Side-chain swaps in a minibinder against a DUF309 protein

The target was a DUF309 domain-containing protein from Rhodobacterales: MAWTGPLTLPPEPYFPGQNTRPSETYFAPFKAGVSGGVGELEECAAFSAGLSAFGERYYWEAHEFWEPVWMALPQNSVEKLFLRGLIQLANAGLKARMGKDGAALRILKLADAALAEALVRAGDAPILGMSRGAVQGLRRQAIEDSASIVHYDA

The starting design was a 91-residue minibinder: NADDEAQRARLRALIAEFRRLAEAIRAFIERSRNNPVDLEEARRLVSEFEFARDRIDFVEESMPDGGGVDEAEEIVENETEEDLRALVALL

Structure prediction before any mutation:
Amino acid sequence: MAWTGPLTLPPEPYFPGQNTRPSETYFAPFKAGVSGGVGELEECAAFSAGLSAFGERYYWEAHEFWEPVWMALPQNSVEKLFLRGLIQLANAGLKARMGKDGAALRILKLADAALAEALVRAGDAPILGMSRGAVQGLRRQAIEDSASIVHYDA
Amino acid sequence: NADDEAQRARLRALIAEFRRLAEAIRAFIERSRNNPVDLEEARRLVSEFEFARDRIDFVEESMPDGGGVDEAEEIVENETEEDLRALVALL
């Protein structure tokens, strides 16, 4: 059964090796709602849950919410490339919060490359309903979580 | 249990996908011996290979025993190292 209620995040974000991983039963309703073409995927609960989790700095969970959406997006689509970029932003944020600054910077560069290519291909059109400004907001948040990548944006 | 089984199945699929990308890189290098190098495809292959590796690492870190794929991932990386280095050098 697809998830249609308000998102309730776990009591704390998951950091591998530090606390308890959320159960698959937490994610299952969101994964069950992932279907259809780009328009349906853009509006599915998993995609919006990933955005909510990301904004709350639940980066591991954002990745988990977004991955089934990413897998369902058409091969070679701008949207699949874009969501790969968002997933990598979440990964970079996670590494930054874990104090793994070298990994965070490496992954941020991969995220930037994917997002930049997707935005070029889309022109002024939104991707999965997201504007350039919204993407830059997510990127700024991920950068703020790492001292060693603060100068990267210069 | 069901969570562990799902994650192990996920890792097996990720390793298979990672190996397919390594094969694609090797095929690209072979084609490029006798043809002009397609730099956009080269960039795409590197980017996809790195993402596949990061997906494996992401899942491994969430499992107590690493899911048992560290050796398989390392084998693919070792087998691909020379070709990947050559590909990056073109960029």

All structures and binding changes described here were computed, and none was confirmed by measurement.

The starting design served as the reference for S62K. Binder Ser62, in the second helix, rested against target Tyr14 and Trp60, with a backbone hydrogen bond to Arg21. The variant was predicted to bind far less tightly. Lysine touched target Arg21 and Trp60 and formed a salt bridge with Glu64, but lost Tyr14 and the hydrogen bond, suggesting that a long side chain fitted poorly here.

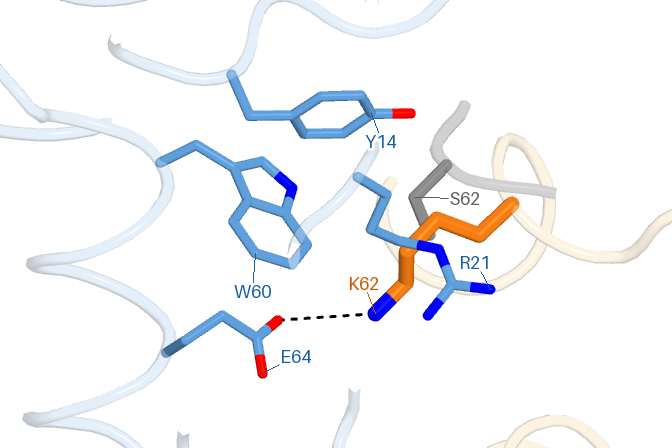
S62K, with the old side chain in gray, the new one in orange, and target Tyr14, Arg21, Trp60 and Glu64 in blue. In every panel, a dashed line is a polar contact in that particular model; the text counts only contacts that most of the models share.

I29R/E61D changed binder Ile29, which had no lasting target contact, and Glu61, which touched target Pro16 and paired with Lys95. The modelled grip was firmer, and this variant became the reference. Aspartate kept both contacts with a shorter side chain, while binder Arg29 found no steady partner. The contacts did not explain the gain, and neither swap was tested alone.

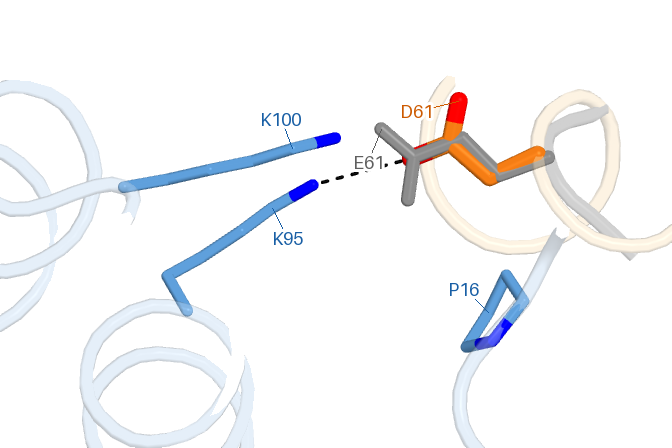
E61D with target Pro16, Lys95 and Lys100.

F51Q/R55W replaced binder Phe51, nestled among target Trp70, Arg84, Ile87 and Gln88, and binder Arg55, which paired with target Glu67 and leaned on Trp70. Predicted affinity fell sharply. Glutamine retained only target Arg84 and Gln88, while tryptophan met Trp70 and Ile87 and hydrogen-bonded to His63 and Glu67. Losing the phenyl ring, the salt bridge or both may have outweighed the new contacts.

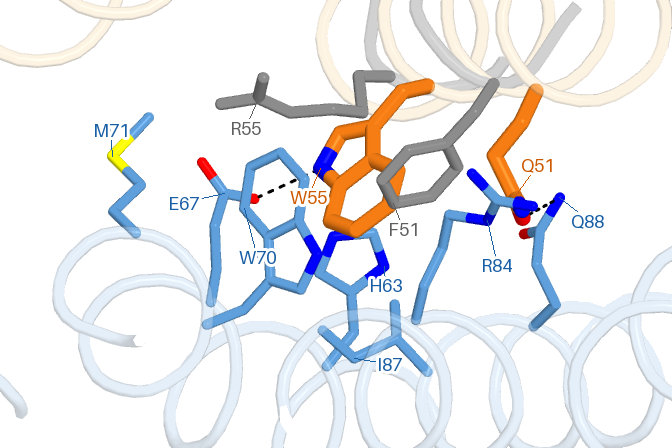
F51Q/R55W with target His63, Glu67, Trp70, Arg84, Ile87 and Gln88.

F58A removed a binder ring that lay against target Trp60, His63 and Glu64. The calculation estimated that binding was greatly diminished. Alanine only grazed target Trp60 and His63, its methyl group probably too small to cover that surface.

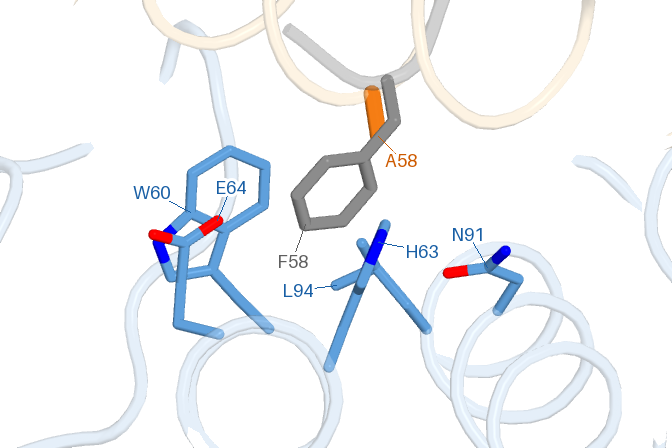
F58A with target Trp60, His63 and Glu64.

F58Y added a hydroxyl to the same ring. The binder was expected to bind less readily. Tyrosine kept the packing and added hydrogen bonds to target Trp60 and Glu64, which perhaps failed to repay the cost of taking the hydroxyl out of water.

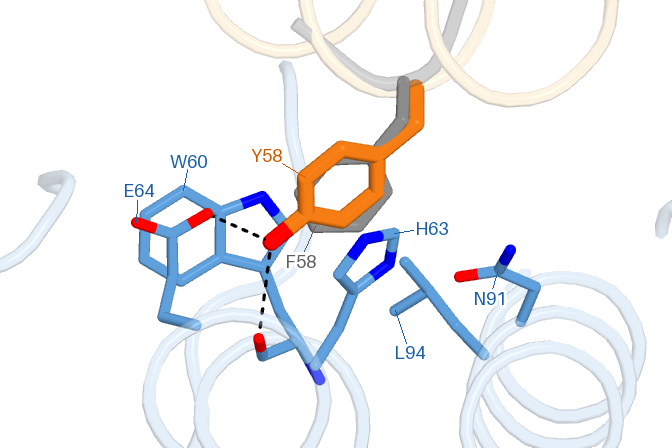
F58Y with target Trp60, His63 and Glu64.

E48D/S62W altered binder Glu48, which brushed target Gln75 and Arg84, and binder Ser62, then touching target Tyr14 and Arg21. This variant was predicted to bind less tightly. Aspartate formed a salt bridge with target Arg84, and tryptophan spread over Tyr14, Pro16, Arg21 and Trp60. However, the backbone hydrogen bond at position 62 disappeared, as did the salt bridge from binder Asp4 to target Arg21. Crowding by tryptophan was a plausible cause, though the swaps were not separated.

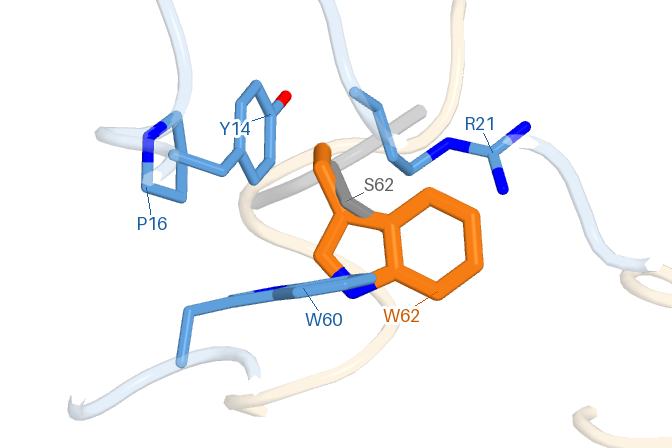
S62W with target Tyr14, Pro16, Arg21 and Trp60.

D3E/F58Y combined the tyrosine swap with a longer acid in place of binder Asp3, which hydrogen-bonded to target Ser23 and the Glu24 backbone. The computed grip was far less firm. Glutamate lost that backbone bond, while tyrosine again bonded to target Trp60 and Glu64. Since F58Y alone cost less, the extra length at position 3 probably added to the penalty.

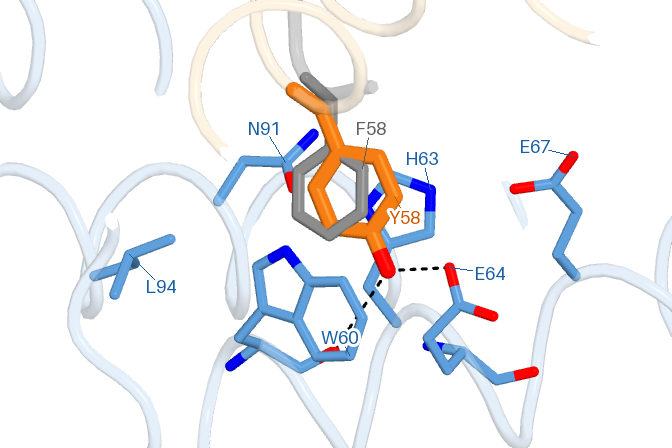
F58Y with target Trp60, His63, Glu64 and Glu67.

S47G removed the binder serine side chain that hydrogen-bonded to target Arg84. Predicted affinity rose, and this became the reference, carrying I29R/E61D with it. Glycine hardly reached target Arg84, but binder Glu50 regained contacts seen in the starting design, a salt bridge to target Arg106 and packing against Leu110. Binder Glu40 also came near the like-charged target Glu117. Glycine usually destabilizes a helix, but here the extra room may have let the helix settle better against the target.

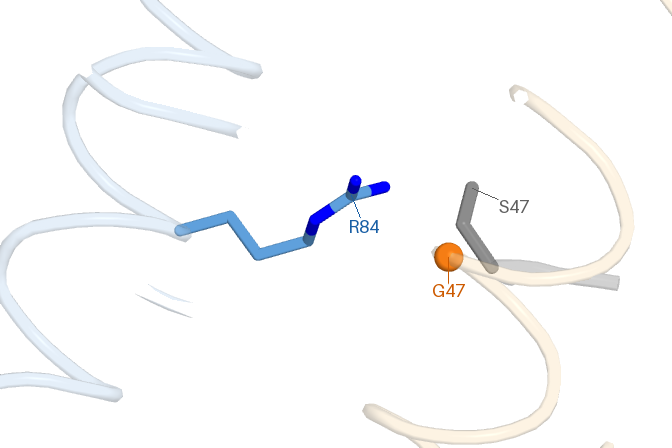
S47G with target Arg84.

R43K/F58S changed binder Arg43, which skimmed target Glu117, and binder Phe58, now touching target Leu94 as well as Trp60, His63 and Glu64. The model estimated weaker binding. Lysine remained as marginal as arginine, while serine made only glancing contact with target Trp60 and His63. Lost packing at position 58 was the likelier cause, given the result of F58A.

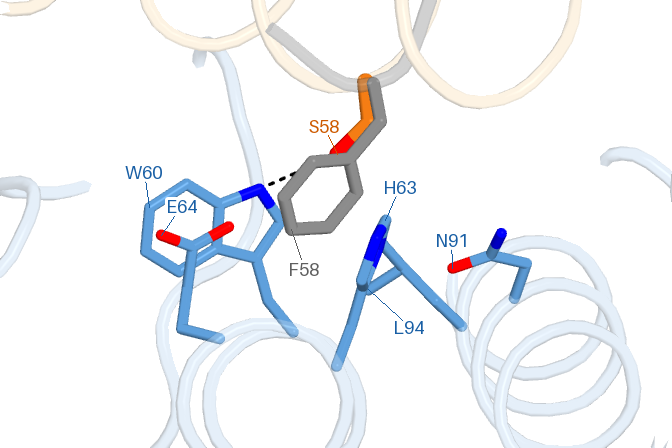
F58S with target Trp60, His63, Glu64 and Leu94.

S62A took the hydroxyl off binder Ser62, which sat against target Tyr14 and Trp60. The binder was expected to bind about as before. Alanine preserved that packing and the backbone hydrogen bond to target Arg21, suggesting that small size mattered more than the hydroxyl. The reference stayed unchanged.

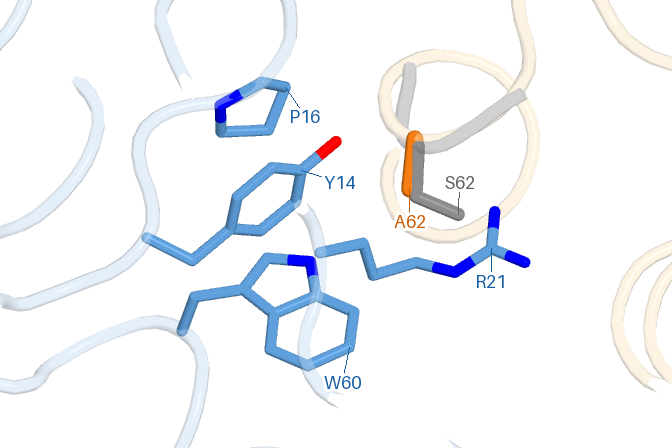
S62A with target Tyr14, Arg21 and Trp60.

A6R/R44Q replaced binder Ala6, which had no stable target contact, and Arg44, which lightly touched target Asn76 and Arg84. The variant was predicted to bind about as tightly as the reference and was not kept. The new arginine reached target Glu24, and glutamine just brushed Arg84. Both positions appeared peripheral.

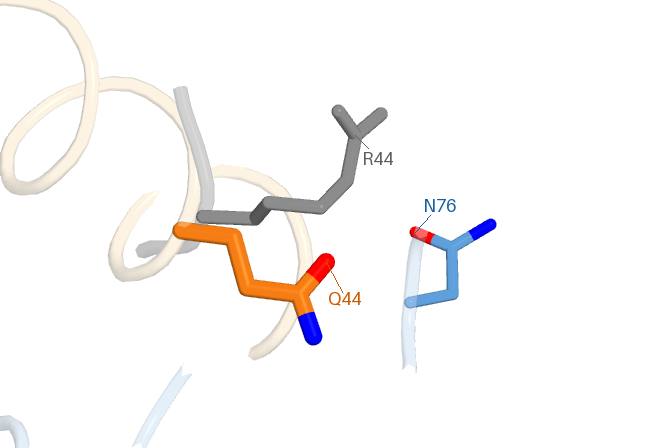
R44Q with target Asn76.

A6R alone replaced the same alanine in the binder's first helix. The modelled grip was about as firm, and the reference stood. This time arginine formed a salt bridge with target Glu24 as well as touching it. Water competes for exposed charges, which may explain why the pair added so little.

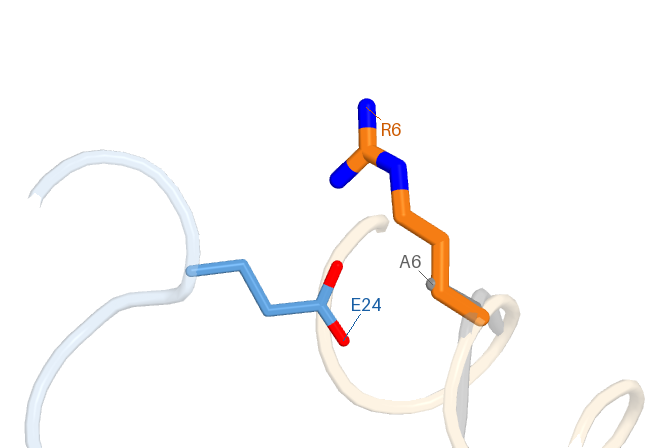
A6R with target Glu24.

F49W/S62A enlarged binder Phe49, which had no steady target partner, and again trimmed the serine beside target Tyr14 and Trp60. Predicted affinity held, and neither swap was carried forward. Tryptophan made no lasting contact either, and alanine kept the serine's contacts. Elsewhere, binder Glu48 gained a hydrogen bond to target Gln75 and binder Glu50 lost its salt bridge to target Arg106, with little apparent net effect.

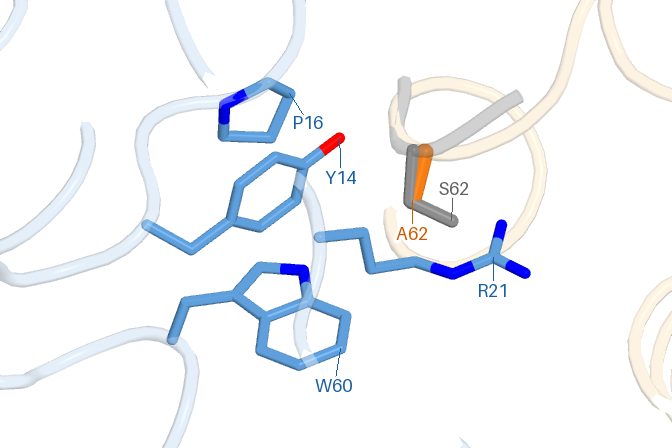
S62A with target Tyr14, Pro16, Arg21 and Trp60.

F51N put a small amide in place of the binder ring lodged among target Trp70, Arg84, Ile87 and Gln88. The calculation estimated a large loss of binding. The binder adopted a different pose, with asparagine touching target Trp70 and Met71 and hydrogen-bonding to Gln75. The ring had probably anchored the original arrangement.

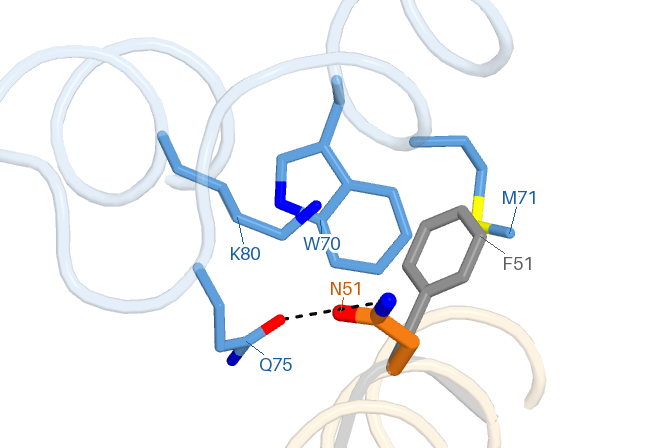
F51N with target Trp70, Met71, Gln75 and Lys80, the old binder laid onto the new pose.

F51K exchanged that same ring for a flexible, positively charged chain. The binder was expected to bind far less readily. It could not be placed reliably on the target, so its contacts were unknown. Lysine likely made a poor match for the nonpolar surfaces of target Trp70 and Ile87 and the positive charge of Arg84.

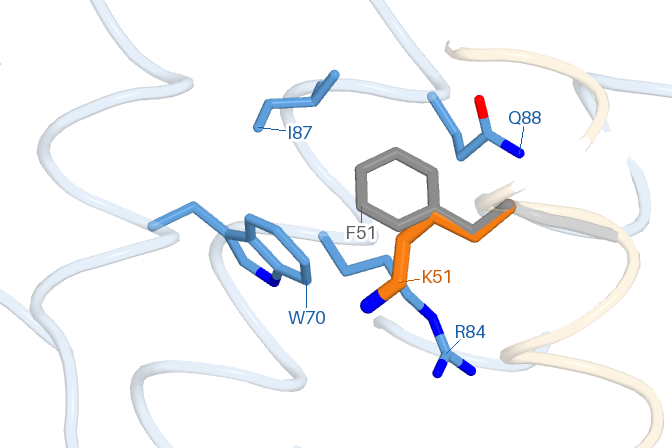
F51K laid onto the earlier design's pose, with target Trp70, Arg84, Ile87 and Gln88.

F58L substituted a branched hydrocarbon for the binder ring against target Trp60, His63, Glu64 and Leu94. The variant was predicted to bind about as tightly as the reference, which it did not replace. Leucine packed against target Asn91 instead, while binder Glu40 and Arg43 gained salt bridges to target Arg121 and Glu117, respectively. A sizeable nonpolar side chain seemed sufficient, although those bridges may have offset lost packing.

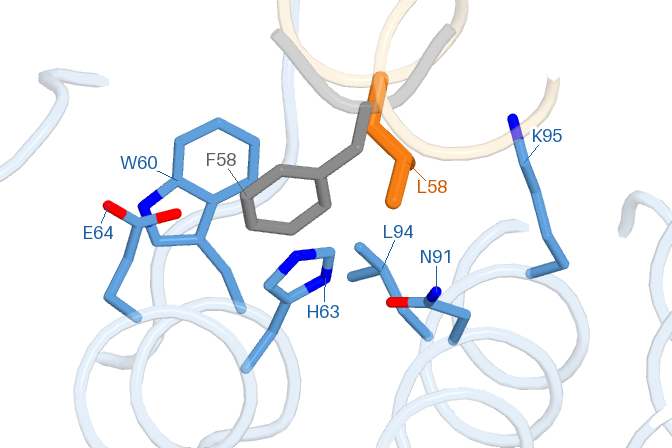
F58L with target Trp60, His63, Glu64, Asn91 and Leu94.

The best design overall was I29R/S47G/E61D, with a confidently modelled interface and stronger predicted binding than the start: NADDEAQRARLRALIAEFRRLAEAIRAFRERSRNNPVDLEEARRLVGEFEFARDRIDFVEDSMPDGGGVDEAEEIVENETEEDLRALVALL

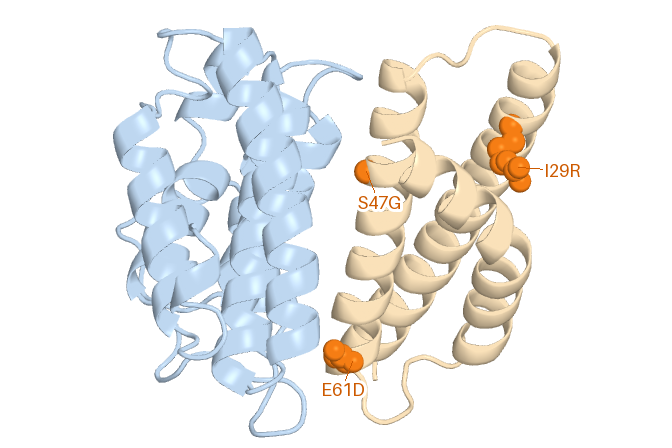
The final complex, with the target in pale blue, the binder in pale orange and the I29R/S47G/E61D changes as orange spheres.

Against this target, the predictions favored an interface built around two nonpolar side chains on the binder's second helix. Position 51 did best with phenylalanine against target Trp70 and Ile87, and position 58 took phenylalanine, against target Trp60 and His63, or leucine. Small residues suited the flanks, with glycine at 47 and serine or alanine at 62, and aspartate appeared preferable to glutamate at 3.

Complementary charges surrounded this core, though their individual contributions were not isolated. Binder Arg10 and Arg55 met target Glu67, binder Glu50 and Asp54 met target Arg106, and binder Asp57 and Asp61 met target Lys95. The predictions argued against polar or charged replacements at 51, tiny or hydroxyl-bearing side chains at 58, and bulk at 62, even when such swaps brought new hydrogen bonds or salt bridges.